# Tuning an antibody against a bacterial FeS cluster biogenesis protein

The target was a bacterial FeS cluster biogenesis domain-containing protein, possibly represented here by just one domain. The site took in a helix spanning residues 7 to 18, a loop around residues 56 to 63, and nearby strands.

Target sequence: MHIQFTDEAGKLLDGLMADSGRSVLRLEYDTDDCGCGVHGVPLMRLDDKTDPADMHVESDRYTVVMNGEQSLFFRKNMTVEVFKGAFRLKSDEGILNPVISVKQVKEKAEVL

Starting antibody Fv: VH: QVQLVQSGAEVKKPGASVKVSCKASGYTFTRSTMHWVRQAPGQGLEWIGKINPEDGNTHFNQKFEDRATLTVDRSTSTVYMELSSLRSEDTAVYYCAKQQNNALDYWGQGTTVTVSS VL: DIQMTQSPSSLSASVGDRVTITCRTSGNIVNQLAWYQQKPGKAPKLLIYNANYLKDAVPSRFSGSGSGTDYTLTISSLQPEDFATYYCQHHDALSSTFGGGTKVEIK

Predicted starting complex, target first:
């Protein structure tokens, strides 16, 4: 499983990492949002550490991790780009999430 | 196993151009940015630029923007670096290096370019 | 652009010494820093990435530390094969910069 970053996405993420001091990217599949009518939404968040149980996603730029049990909700080849000031997660088979806001990336995941 | 194999040494006159090749093997070529770095005799490492083999996008050290060109041939997994308007101070060993984990994990063997009148 | 100041430019040491090399940056680089070893006539070799992660097969006597603008490469017990020149490097989405280098010589 591999993820790439456009130059614009990398520039924006470098800035967010410098501002927060967090340098790990965590891919998540959020199933807690009952408002969307779907089973979940692919997300990306900053984190300050990795866990021993994390699955690593190959990247030439960042440390990218996820819960390996959620890997089936992602694709083998992915790209993060910027669109209208937000991140877009796409794959070779289509768009996985058209809008991941900068605010979303900066918030830590919480169990609700 | 990852290998980066560069073209042979070049001797050039001032004002000429040089084109150095770097053939990659042992990994998925389009998944890693390729960098070019040079080292003049007795000097440190100097970054020239990089190219993303997936989309062909390039970034350069400002010093080289006007004279350096990076290209890829994805069918042969090869990156090319061309430096024009050569000067004697361009005499150096030129390296290609592949990116992983935001660092240069594998390097080519180097190509000596000598610029002399 | 990020400015890189590597120090010292050279040092003399004996086998078994603890060696420390520093790299200071003009702005916070969030551990986006690598350390390389280069022997004469050879290409550089990656030692440390992301400030403190040891590349596979690199001896554990090498370690990286630091954060923000101040980073350190440490060799805990210098070996005969460690006499070389060492470089730090910062790389971001758009550009890259190497430190000036530190030559480690036998005393």
């Amino acid at each position: 499983m591999h993820i790439q970053f456009t130059d614009e996405a990398g520039k924006l993420l470098d800035g967010l990492m410098a501002d927060s001091g967090r340098s790990v990217l965590r891919l998540e599949y959020d199933t807690d949002d009952c408002g969307c009518g779907v089973h979940g939404v692919p997300l990306m968040r900053l984190d300050d550490k990795t866990d021993p149980a994390d699955m690593h996603v190959e990247s030439d730029r960042y440390t990218v991790v996820m819960n390996g049990e959620q890997s089936l909700f992602f694709r083998k080849n992915m790209t993060v780009e910027v669109f209208k000031g937000a991140f877009r997660l796409k794959s070779d088979e289509g768009i996985l999430n058209p809008v991941i806001s900068v605010k979303q990336v900066k918030e830590k995941a919480e169990v609700l | 196993q990852v290998q980066l194999v560069q073209s042979g040494a070049e001797v050039k006159k001032p004002g000429a151009s040089v084109k150095v090749s770097c053939k990659a093997s042992g990994y998925t070529f389009t998944r890693s940015t390729m960098h070019w770095v040079r080292q003049a005799p007795g000097q440190g490492l100097e970054w020239i630029g990089k190219i993303n083999p997936e989309d062909g996008n390039t970034h350069f050290n400002q010093k080289f923007e006007d004279r350096a060109t990076l290209t890829v041939d994805r069918s042969t997994s090869t990156v090319y670096m061309e430096l024009s308007s050569l000067r004697s101070e361009d005499t150096a060993v030129y390296y290609c290096a592949k990116q992983q984990n935001n660092a240069l994990d594998y390097w080519g063997q180097g190509t000596t370019v000598t610029v002399s009148s | 652009d990020i400015q890189m100041t590597q120090s010292p430019s050279s040092l003399s040491a004996s086998v078994g010494d603890r060696v420390t090399i520093t790299c200071r940056t003009s702005g916070n680089i969030v551990n986006q820093l690598a350390w390389y070893q280069q022997k004469p006539g050879k290409a550089p070799k990656l030692l440390i990435y992301n400030a403190n992660y040891l590349k596979d097969a690199v001896p554990s006597r090498f370690s990286g530390s630091g954060s923000g603008t101040d980073y350190t490469l440490t060799i805990s017990s210098l070996q005969p094969e460690d006499f070389a020149t060492y470089y730090c490097q910062h790389h971001d989405a758009l550009s890259s910069t190497f430190g000036g280098g530190t030559k480690v010589e036998i005393k």

All structures and binding changes were computed by a prediction model, and none was measured in the lab. Numbering runs sequentially along each chain. Antibody residues are labelled heavy or light, and unlabelled residues belong to the target.

At the start, the third heavy-chain binding loop (CDR-H3) lay along S59, D60 and R61. Light CDR-L1 and CDR-L3 faced the helix, while heavy R31 reached H2, E58 and N77. Each candidate was made from the running best and compared with it.

## Heavy N101K

Heavy N101K left predicted binding unchanged and was not kept. The CDR-H3 asparagine had bonded backbone to backbone with D60. Lysine preserved that hydrogen bond and added a similar one to S59, but its charge found no partner.

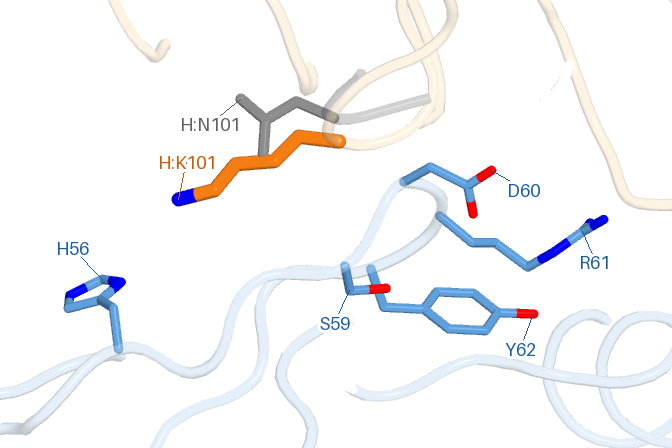
Heavy N101K near S59, D60 and R61, with the old side chain gray, the new one orange and target residues blue. Throughout, dashed lines are the polar contacts of just the one model drawn; the text goes by what most predictions agree on, which may be fewer bonds.

## Heavy T30S

With heavy T30S, the prediction was level, so threonine stayed. Both residues only grazed Q4 from CDR-H1, suggesting that the lost methyl group had contributed little.

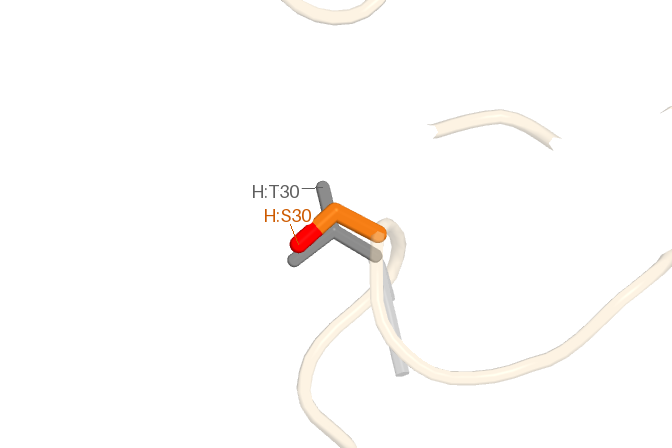
Heavy T30S, with no target residue close enough to draw.

## Heavy N102G

Heavy N102G came out ahead in the prediction and became the running best. Asparagine had rested against R61 and hydrogen-bonded to it. Glycine gave up these contacts but bonded through its backbone to the backbones of both D60 and R61, and light A93 also gained a hydrogen bond to R61. Having no side chain probably let CDR-H3 fit the target loop more closely.

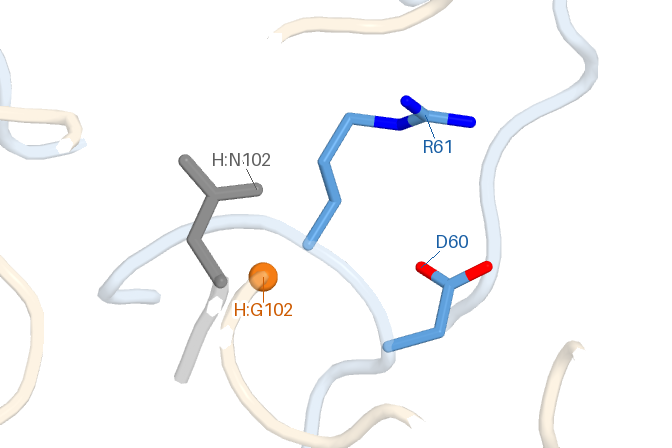
Heavy N102G beside D60 and R61.

## Heavy Q100Y

Predicted binding was unchanged by heavy Q100Y, which was set aside. Glutamine in CDR-H3 had hydrogen-bonded to the S59 backbone, whereas tyrosine merely brushed E58, S59 and D60. That bond seemed dispensable, although a new contact between light Y53 and T63 may have compensated.

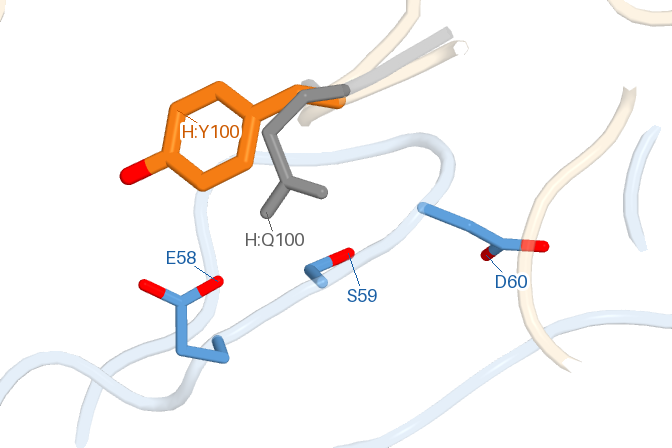
Heavy Q100Y beside E58, S59 and D60.

## Heavy G102K

Heavy G102K fell far behind in the prediction, and glycine was retained. Lysine formed a salt bridge with D14 and leaned against R61 and Y62, but lost the backbone pairing with R61. Together with the asparagine result, this suggested that a close backbone fit mattered more here than side-chain contacts.

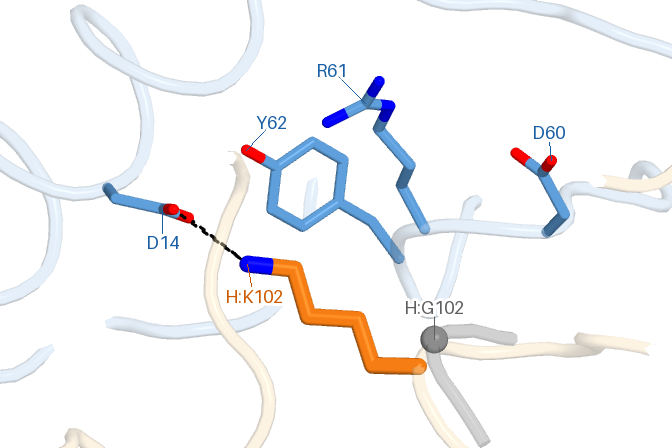
Heavy G102K among D14, D60, R61 and Y62.

## Heavy Q100E and light L94Y

The pair heavy Q100E/light L94Y improved predicted binding, and both substitutions entered the running best. Glutamate kept the bond to the S59 backbone and added one to H2, despite sitting near the similarly charged E58. In CDR-L3, leucine had touched K11, while the broader tyrosine ring covered D7 as well. Heavy R31 also gained contacts with H2, Q4 and the M78 backbone. Neither substitution was tested alone, so the credit could not be divided.

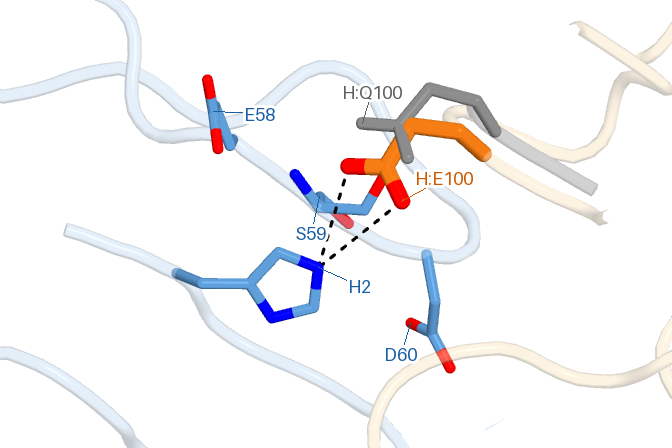
Heavy Q100E beside H2, E58, S59 and D60.

## Heavy R31K

Heavy R31K sharply reduced predicted binding and was dropped. The CDR-H1 arginine had hydrogen-bonded to H2 and the M78 backbone while lying against H2, Q4 and N77. With lysine, the model could not place the antibody reliably, so no new contacts could be read. Charge alone seemed insufficient, perhaps because lysine lacks arginine's flat, branched hydrogen-bonding group.

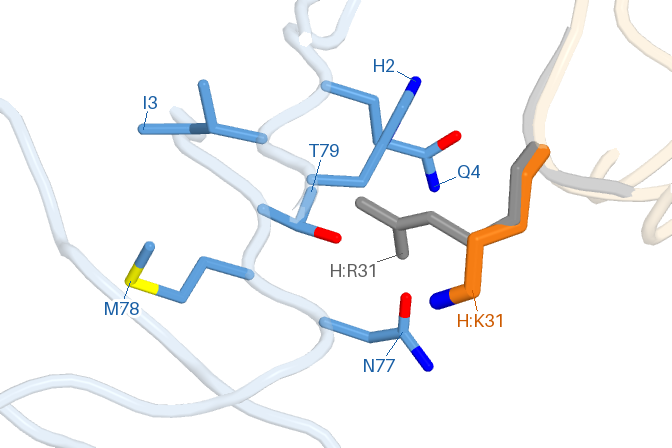
Heavy R31K, laid onto the earlier design's pose, near H2, Q4, N77 and M78.

## Heavy E100L and light D92R

Together, heavy E100L/light D92R made no clear difference to the prediction, and neither was kept. Leucine lost glutamate's bonds to H2 and S59. Arginine in CDR-L3 removed a negative charge beside D14 and bonded to its backbone, but the bond to R61 disappeared. Elsewhere, heavy T33 and heavy Q99 gained bonds to D60 while heavy R31 lost contacts. Gains and losses may have cancelled.

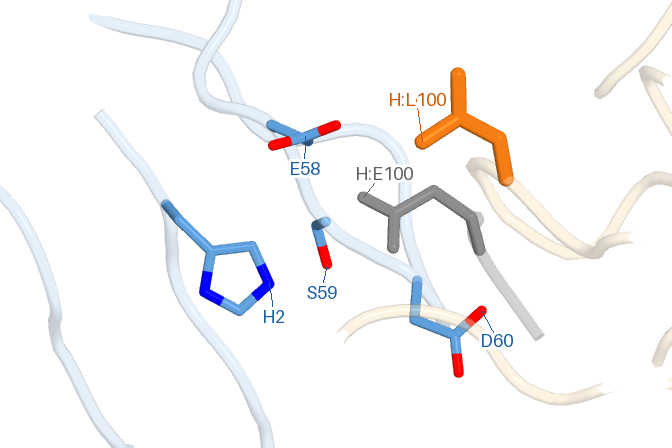
Heavy E100L beside H2, E58, S59 and D60.

## Light N28A and light A93G

Predicted binding was greatly reduced with light N28A/A93G, so the running best stood. In CDR-L1, light N28 had only skimmed A18, and its replacement made no lasting contact. Light A93 had nestled against G10 and K11, with a backbone hydrogen bond to D14. Glycine traded all this for a bond to R61. Losing the fit against the helix was a plausible cause, though the pairing left it unproven.

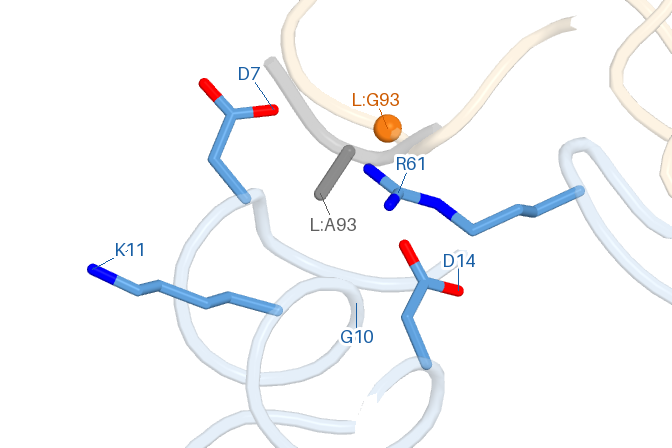
Light A93G near G10, K11, D14 and R61.

## Light D92L

Light D92L came out ahead in the prediction and was carried forward. Aspartate had bonded to R61 through its backbone but placed a negative charge beside D14. Leucine lost the bond and settled against D14, probably replacing repulsion with a close fit. Elsewhere, heavy K50 gained a salt bridge with D7, heavy H59 closed against D7, and light Q32 met Y62.

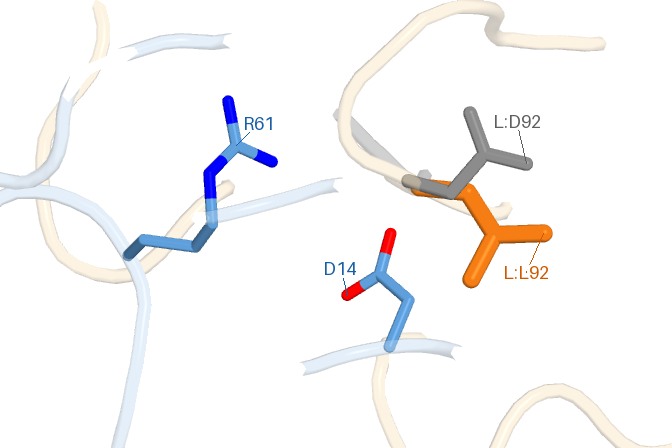
Light D92L beside D14 and R61.

## Heavy E100R

Heavy E100R reduced predicted binding, and glutamate remained. Arginine turned the like-charge encounter with E58 into a salt bridge but lost the hydrogen bond to H2. Heavy R31 lost its hold on Q4 and M78, and the bridge between heavy K50 and D7 vanished. These wider losses may have outweighed the attractive local charge pair.

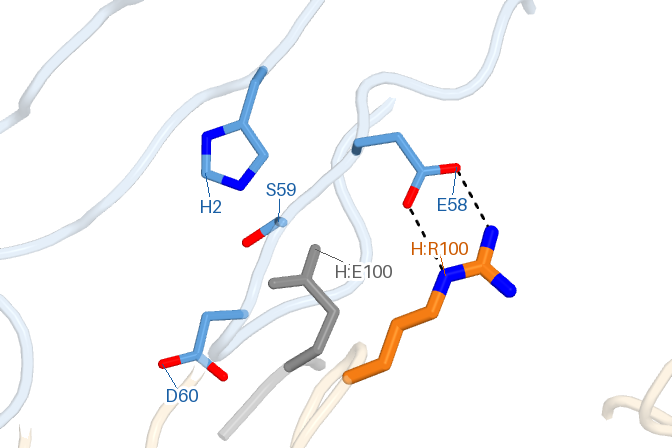
Heavy E100R beside H2, E58, S59 and D60.

## Heavy N52H

The prediction held steady with heavy N52H, which was not adopted. Asparagine in CDR-H2 had scarcely reached D7. Histidine hydrogen-bonded to Q4, as did heavy E54. Such bonds may earn little when they simply replace bonds to water.

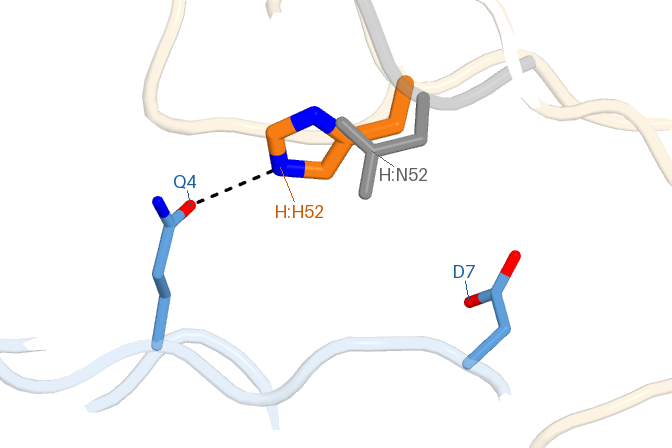
Heavy N52H near Q4 and D7.

## Light A93D

Light A93D came out far behind in the prediction and was discarded. Aspartate kept the backbone bond to D14 but lost alanine's fit against G10 and K11, and brought a negative charge close to D14. Heavy K50 and heavy H59 also lost contacts with D7. Repulsion and a poorer fit against the helix probably both contributed.

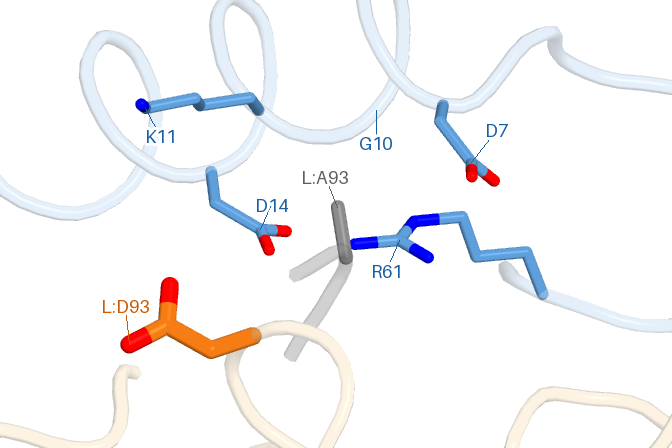
Light A93D near D7, G10, K11 and D14.

## Light N50L and light Y53I

With light N50L/Y53I, predicted binding was strongly reduced, and neither substitution was kept. Both original CDR-L2 residues had engaged T63, asparagine by a hydrogen bond and tyrosine by close contact. Leucine touched T63 but could not hydrogen-bond through its side chain, and isoleucine had no stable contact. Light H91 also lost its bond to R61, and light L92 left D14. This patch seemed to prefer the more polar pair, though the individual effects were unresolved.

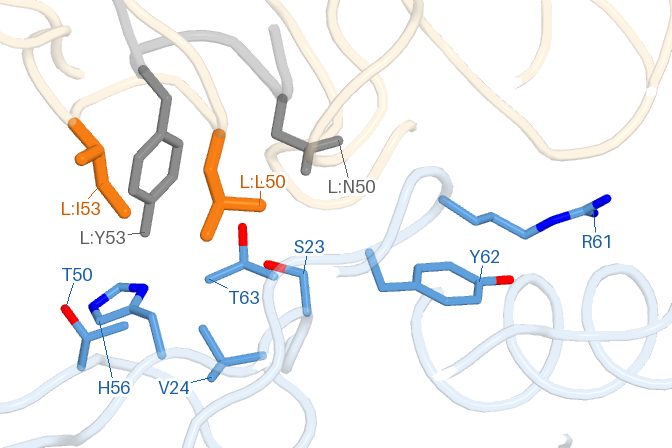
Light N50L/Y53I near T50, R61, Y62 and T63.

## Heavy R31S

Heavy R31S finished behind in the prediction, so arginine stayed. Serine made only glancing contact with H2, Q4 and D60, and was probably too short to reproduce arginine's network across the strands. The contacts did not explain why this cost less than lysine had.

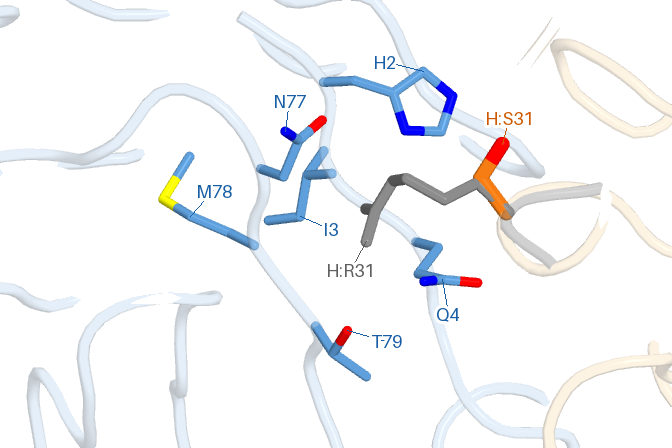
Heavy R31S near H2, Q4, N77 and M78.

## Heavy R31L and light A93S

Heavy R31L/light A93S greatly reduced predicted binding and was not retained. Leucine rested against H2 but lacked arginine's hydrogen bonds and its contacts with Q4 and N77. Serine kept the backbone bond to D14 and added bonds to G10, D14 and R61, while losing K11. Other replacements of heavy R31 made its loss a likely contributor, but the effect of light A93S alone remained unknown.

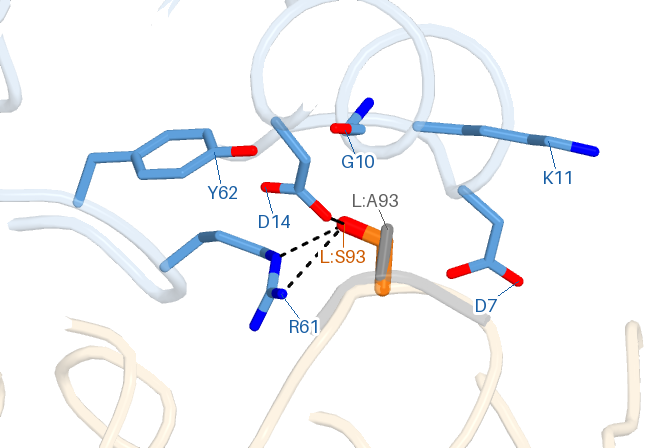
Light A93S near G10, K11, D14 and R61.

## Heavy N101R and light N28G

The combination heavy N101R/light N28G landed far behind in the prediction, leaving the running best in place. Arginine preserved the backbone bonds to S59 and D60 and added contact with Y62. Glycine, like asparagine, only grazed A18. Heavy T30 and heavy T33 gained hydrogen bonds, while heavy R31 lost contacts with H2, Q4 and N77. Similar losses had accompanied an unchanged prediction earlier, so the contacts did not fully explain this drop.

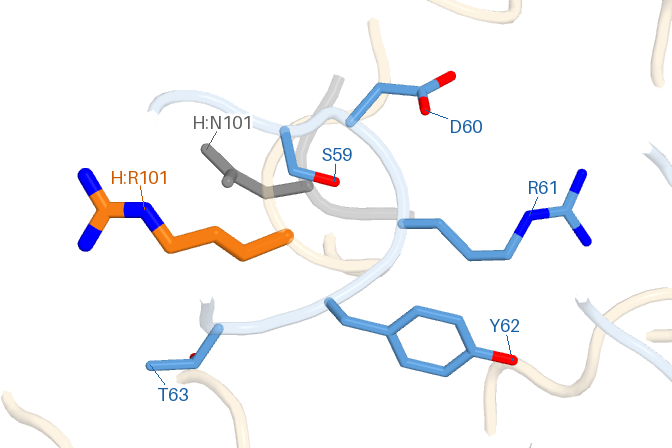
Heavy N101R near S59, D60, R61 and Y62.

## The overall best design

The overall best carried heavy Q100E/N102G and light D92L/L94Y. It came out far ahead of the start in the prediction, with a confidently modelled interface.

Final sequence: VH: QVQLVQSGAEVKKPGASVKVSCKASGYTFTRSTMHWVRQAPGQGLEWIGKINPEDGNTHFNQKFEDRATLTVDRSTSTVYMELSSLRSEDTAVYYCAKQENGALDYWGQGTTVTVSS VL: DIQMTQSPSSLSASVGDRVTITCRTSGNIVNQLAWYQQKPGKAPKLLIYNANYLKDAVPSRFSGSGSGTDYTLTISSLQPEDFATYYCQHHLAYSSTFGGGTKVEIK

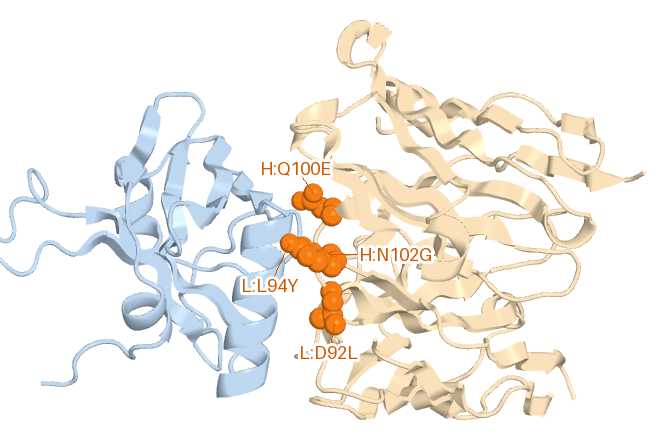
The final complex, with the target pale blue, the antibody pale orange and side chains that differ from the start as orange spheres.

## What this target wanted from a binder

Along S59 to R61, the predictions favored backbone pairing through heavy 101 and heavy 102, with glycine at heavy 102. At the strands, they favored arginine at heavy 31, reaching H2, Q4, N77 and M78. Heavy 100 was more tolerant, although glutamate outperformed arginine.

Against the helix, the predictions favored uncharged leucine at light 92 and small alanine at light 93. Tyrosine at light 94 covered D7 and K11, but its benefit was seen only alongside heavy Q100E. Light N50 and light Y53 at T63 appeared worth preserving as a pair.

The predictions argued against acidic side chains beside D14, a long side chain at heavy 102, and replacing heavy R31. They also cautioned against judging a substitution by a new salt bridge, since heavy G102K and heavy E100R each made one and still reduced predicted binding.